A histidine on a strand of the bleomycin resistance protein from Pseudonocardiaceae offers a ring that can both pack and hydrogen-bond, and the starting nanobody meets it with CDR1 and CDR3. All structures and binding effects described here are computed predictions; none is measured.

Target: MADELTIPLLPCPSIDEIASFYEMLGFEITYRQTRPNPHVAVRRDAINLHFFGMDDYDPAQSYSTCLVIVADTNELYEAFAAGMRSVHGKRLIAGIPRMTRPRLRNDRYTGFTVVDPGGNWIRIH

Starting nanobody: QVQLVESGGGLVQPGGSLRLSCAASGSIGFVLYGGWYRQAPGKQRELVAHINFNGITNYADSVKGRFTISRDNAKNTVYLQMNSLKPEDTAVYYCNEQHLKVNYERREVVPTENSWGQGTQVTVSS

Numbering runs sequentially along each chain, not by an antibody scheme. Every replacement is made in the parent sequence, the best nanobody so far.

## Trial 1: position 33

Problem: Tyr33 in CDR1 lies against target Asn37 and His39 and hydrogen-bonds to the latter. What does Tyr33 to Phe do?

Solution: Predicted binding is greatly reduced, and no reliable pose emerges. Phenylalanine lacks only the hydroxyl, so that group probably helps anchor the loop.

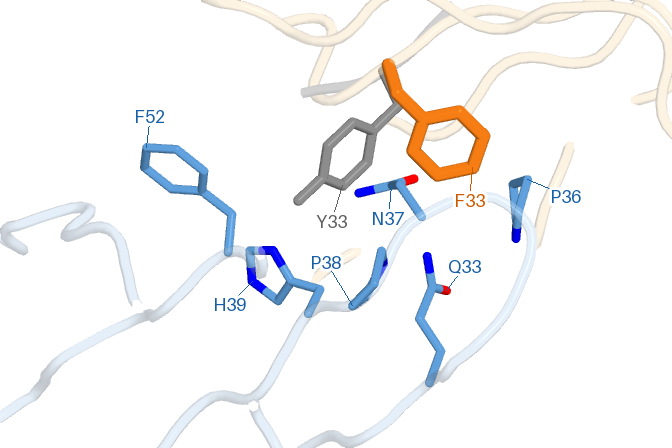
Tyr33 to Phe near target Asn37 and His39, with the old side chain gray, the new one orange and target residues blue. Dashes in these pictures mark polar contacts in a single prediction; only those that persist from model to model count as bonds in the text.

## Trial 2: position 110

Problem: Val110 in CDR3 rests on target Thr30 and Tyr31. How does Val110 to Ser fare?

Solution: Predicted affinity is far lower, and the nanobody's placement becomes uncertain. Small, polar serine probably cannot reproduce valine's nonpolar packing against this strand.

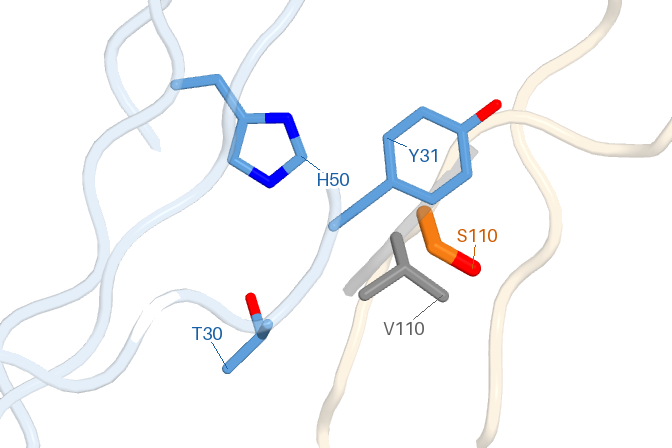
Val110 to Ser beside target Thr30 and Tyr31.

## Trial 3: positions 54, 106 and 108

Problem: Asn54 in CDR2 grazes target Phe52. In CDR3, Arg106 makes a backbone hydrogen bond to the like-charged target Arg43, and Glu108 contacts target Thr30. What follows from Asn54 to Ile, Arg106 to Ala and Glu108 to Tyr?

Solution: Predicted binding is reduced. Ile54 settles against Phe52, but Ala106 and Tyr108 only brush the target. Binder His50 loses its packing with target Asn37, as does Val110 with Thr30. No single replacement can be blamed.

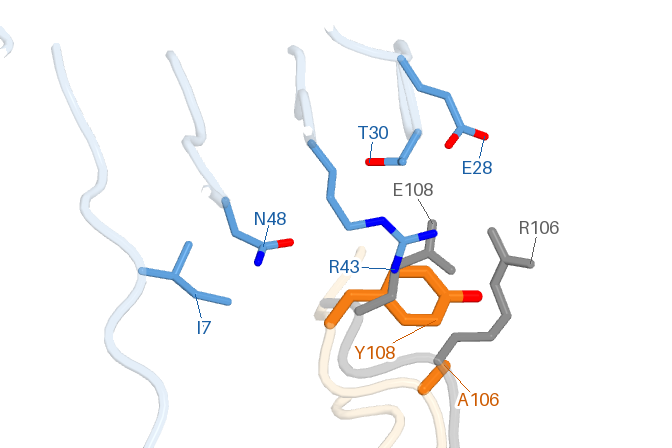
Glu108 to Tyr and Arg106 to Ala near target Thr30 and Arg43.

## Trial 4: positions 54, 108 and 109

Problem: Val109 in CDR3 touches target Ile7 and makes a backbone hydrogen bond to target His50. What if Val109 to Ala accompanies Asn54 to Ile and Glu108 to Tyr?

Solution: Predicted binding is improved, and this becomes the parent sequence. Ile54 meets target Phe52, Tyr108 lies against target Arg43, and Ala109 keeps the backbone bond. The new packing may outweigh contacts lost with target Ile7, Leu9 and Thr30, though the credit cannot be apportioned.

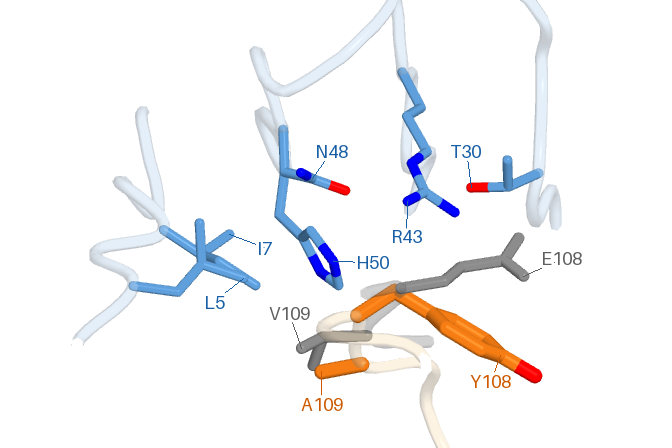
Val109 to Ala and Glu108 to Tyr near target Ile7, Arg43 and His50.

## Trial 5: positions 30, 33 and 108

Problem: Phe30 in CDR1 now skims target Leu9, Tyr33 bonds to target His39, and Tyr108 contacts target Arg43. What comes of Phe30 to Met, Tyr33 to Trp and Tyr108 to Val?

Solution: The combination has lower predicted affinity. Met30 packs against Leu9, Val108 against Arg43, and Trp33 against target Pro36 and Asn37. Losing the His39 bond is a plausible cause, but is not isolated here.

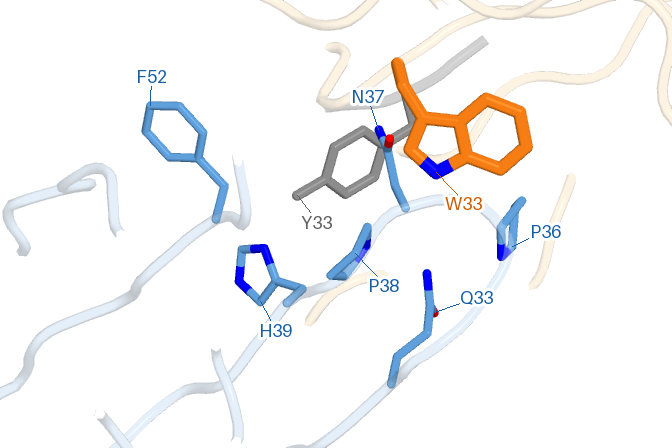
Tyr33 to Trp near target Pro36, Asn37 and His39.

## Trial 6: position 106

Problem: In the parent sequence, Arg106 has only glancing contact with target Arg43. What does Arg106 to Ala do alone?

Solution: Predicted binding is essentially unchanged, so Arg106 stays. Alanine's contact is equally faint, suggesting that neither the long side chain nor its charge matters much.

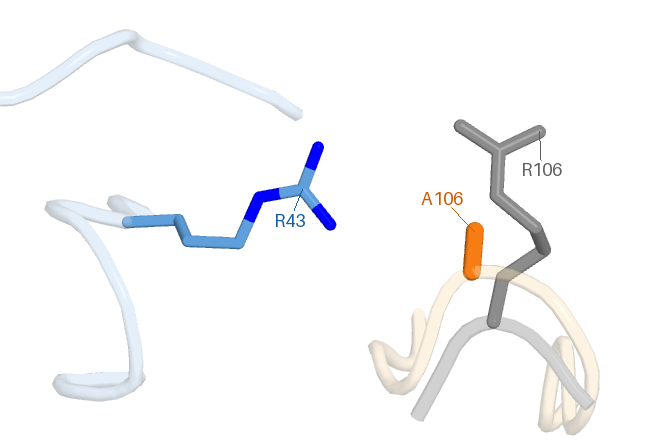
Arg106 to Ala beside target Arg43.

## Trial 7: position 106

Problem: At that same light contact with target Arg43, how does Arg106 to His compare?

Solution: Predicted affinity stays about level, and the parent sequence is kept. His106 makes a backbone hydrogen bond to Arg43, which brings no evident benefit.

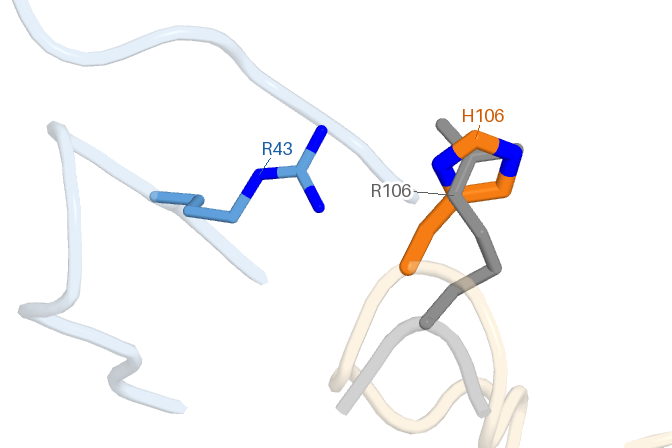
Arg106 to His beside target Arg43.

## Trial 8: position 54

Problem: Ile54 sits against target Phe52. What is the effect of Ile54 to Gly?

Solution: The replacement reduces predicted binding. Gly54 holds no lasting target contact, although Phe30 regains target Leu9. A hydrophobic side chain covering the Phe52 ring appears useful.

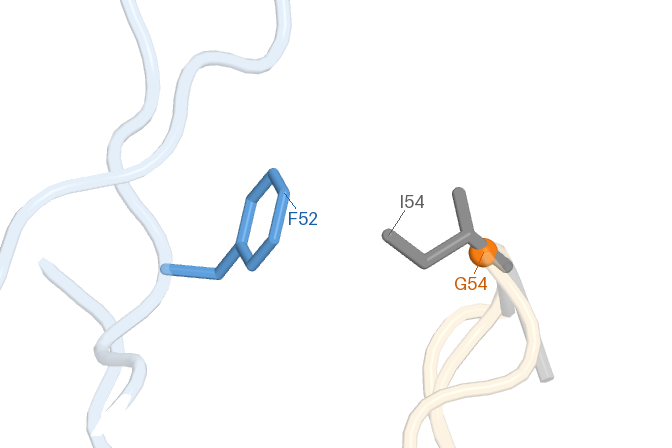
Ile54 to Gly beside target Phe52.

## Trial 9: positions 32, 53 and 111

Problem: Leu32 in CDR1 contacts target His39, Phe53 in CDR2 contacts target Leu9 and Phe52, and Pro111 in CDR3 contacts target Tyr31 and His39. What happens with Leu32 to Thr, Phe53 to Trp and Pro111 to Ser?

Solution: Predicted binding is sharply reduced, with no trustworthy pose. Smaller polar residues may weaken packing around His39, or tryptophan may crowd its patch; these possibilities cannot be separated.

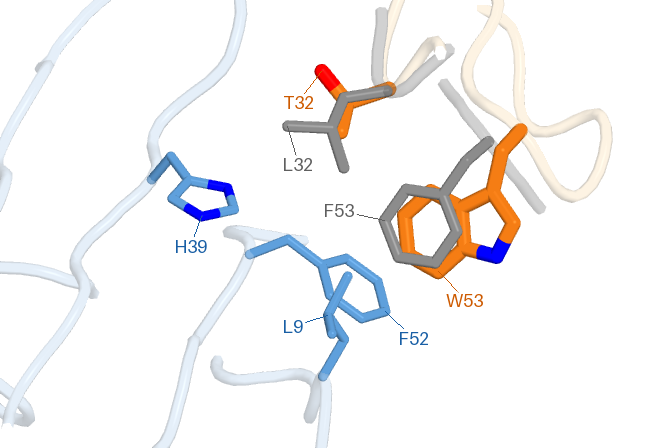
Phe53 to Trp and Leu32 to Thr, laid onto the parent sequence's pose, near target Leu9, His39 and Phe52.

## Trial 10: position 100

Problem: Leu100 in CDR3 lightly touches target His50. What does Leu100 to Phe bring?

Solution: Predicted affinity is higher, and Phe100 joins the parent sequence. It packs against target Leu9 and His50, while binder His50 loses packing with target Asn37. The broad aromatic ring probably covers surface that leucine leaves open.

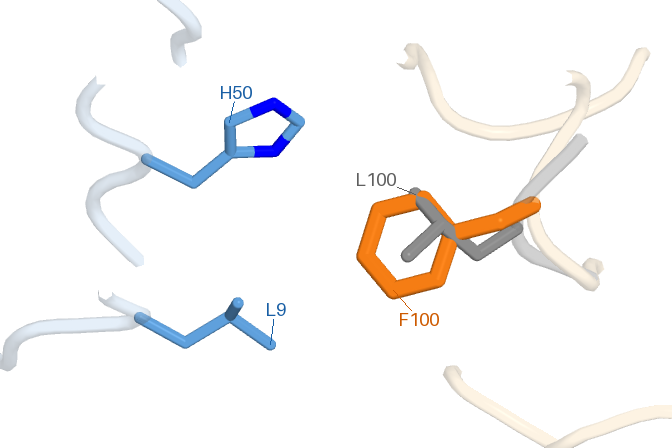
Leu100 to Phe beside target Leu9 and His50.

## Trial 11: position 52

Problem: Asn52 in CDR2 brushes target Asn37 and Phe52. How does Asn52 to Gly fare?

Solution: This variant's predicted affinity is much lower. Gly52 still grazes Asn37, and binder His50 gains a hydrogen bond to the backbone of target Pro36. The contacts do not explain the loss; glycine may loosen CDR2.

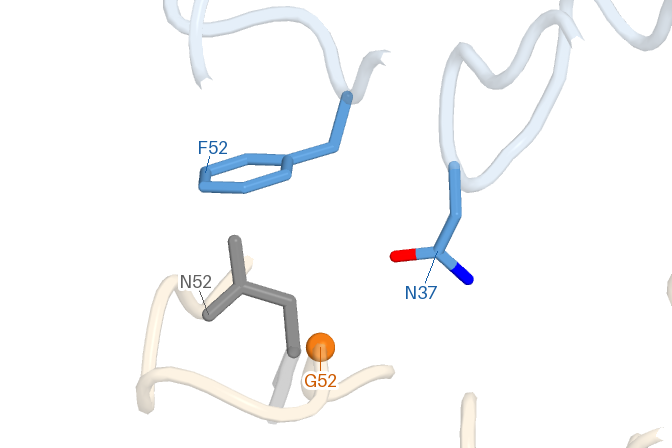
Asn52 to Gly near target Asn37 and Phe52.

## Trial 12: position 107

Problem: Arg107 in CDR3 hydrogen-bonds to the backbone of target Asp3 and Glu4 and lies along Asp3 and Leu5. What follows from Arg107 to Ile?

Solution: Predicted binding is reduced. Ile107 retains only the Leu5 packing. Its branched, nonpolar side chain may fit poorly beside this polar stretch of backbone.

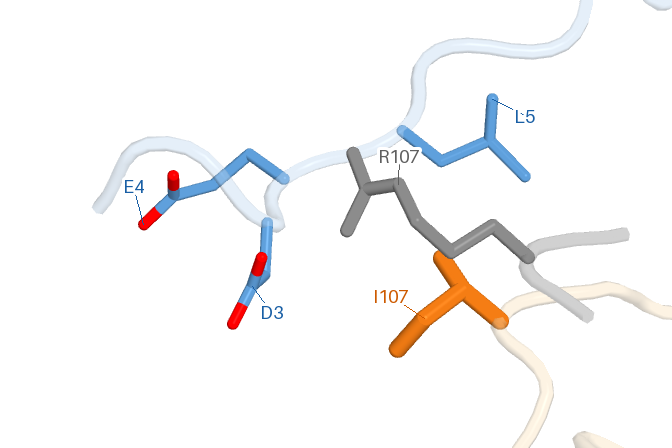
Arg107 to Ile near target Asp3, Glu4 and Leu5.

## Trial 13: position 33

Problem: Tyr33 now hydrogen-bonds to the backbone of target Pro38 as well as to His39. What does Tyr33 to Glu do?

Solution: Predicted binding is severely reduced, leaving no dependable pose. Glutamate can accept hydrogen bonds, but probably cannot stand in for an aromatic ring bearing a donor.

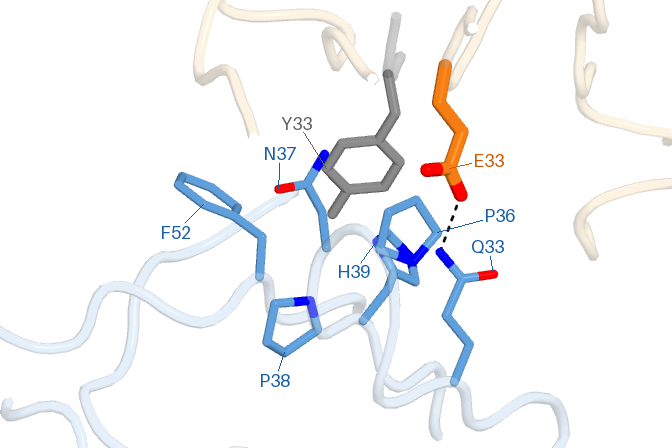
Tyr33 to Glu near target Asn37, Pro38 and His39.

## Trial 14: position 107

Problem: Arg107 still engages target Asp3, Glu4 and Leu5. How does Arg107 to Gly compare?

Solution: Predicted binding is about unchanged, and Arg107 stays. Gly107 gives up those contacts and makes a backbone hydrogen bond to target Asn48. Flexibility may allow a compensating arrangement unavailable to isoleucine.

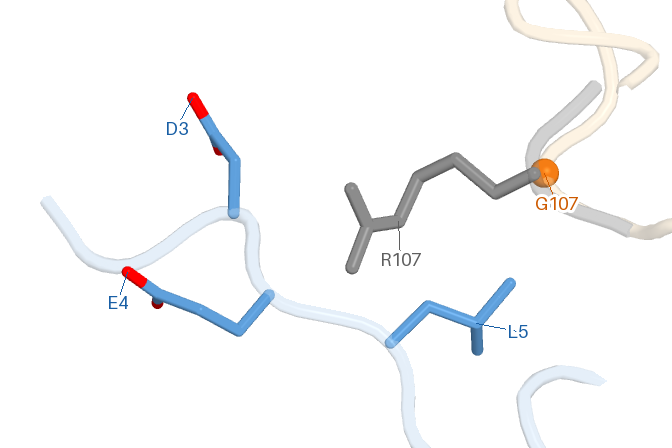
Arg107 to Gly near target Asp3, Glu4 and Leu5.

## Trial 15: positions 33, 54 and 109

Problem: Tyr33 meets target Asn37, Pro38 and His39, Ile54 covers target Phe52 and Met54, and Ala109 has a backbone bond to target His50. What results from Tyr33 to Leu, Ile54 to Tyr and Ala109 to Tyr?

Solution: Predicted affinity is far lower, and the complex cannot be modelled confidently. Given the earlier replacements, losing Tyr33 could suffice, though the bulky new tyrosines may also clash.

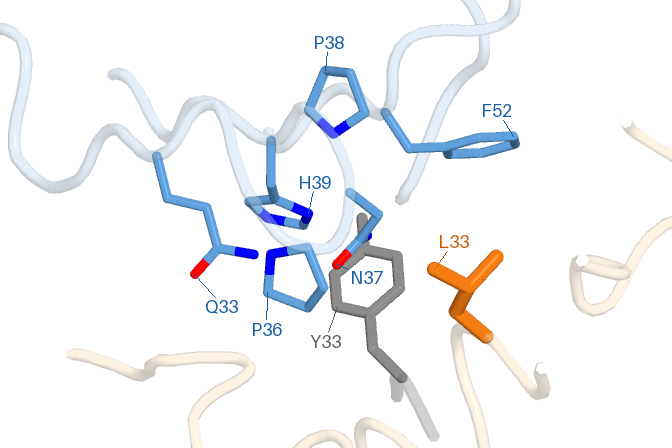
Tyr33 to Leu near target Asn37, Pro38 and His39.

## What the target wants

The best design comes from trial 10 and carries Asn54 to Ile, Leu100 to Phe, Glu108 to Tyr and Val109 to Ala. Its predicted binding is greatly improved over the start, with moderate confidence in the modelled interface.

Final nanobody: QVQLVESGGGLVQPGGSLRLSCAASGSIGFVLYGGWYRQAPGKQRELVAHINFIGITNYADSVKGRFTISRDNAKNTVYLQMNSLKPEDTAVYYCNEQHFKVNYERRYAVPTENSWGQGTQVTVSS

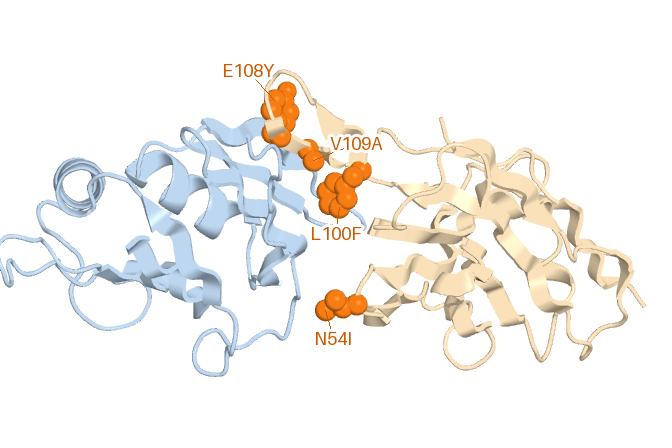
The final complex, with the target pale blue, the binder pale orange and side chains that differ from the start as orange spheres.

The predictions favor tyrosine at binder position 33, packing and hydrogen-bonding at target His39. They also favor nonpolar cover for the target's strands: valine at 110 on Tyr31, isoleucine at 54 on Phe52, and phenylalanine at 100 on Leu9 and His50. Binder Tyr108 and Ala109 are supported only as part of a group, as are Leu32, Phe53 and Pro111.

Binder position 106 tolerates alanine or histidine, and 107 accepts arginine or glycine. The predictions argue against replacing Tyr33, and against serine at 110, isoleucine at 107, or glycine at 54 or 52, even though binder Asn52 hardly meets the target.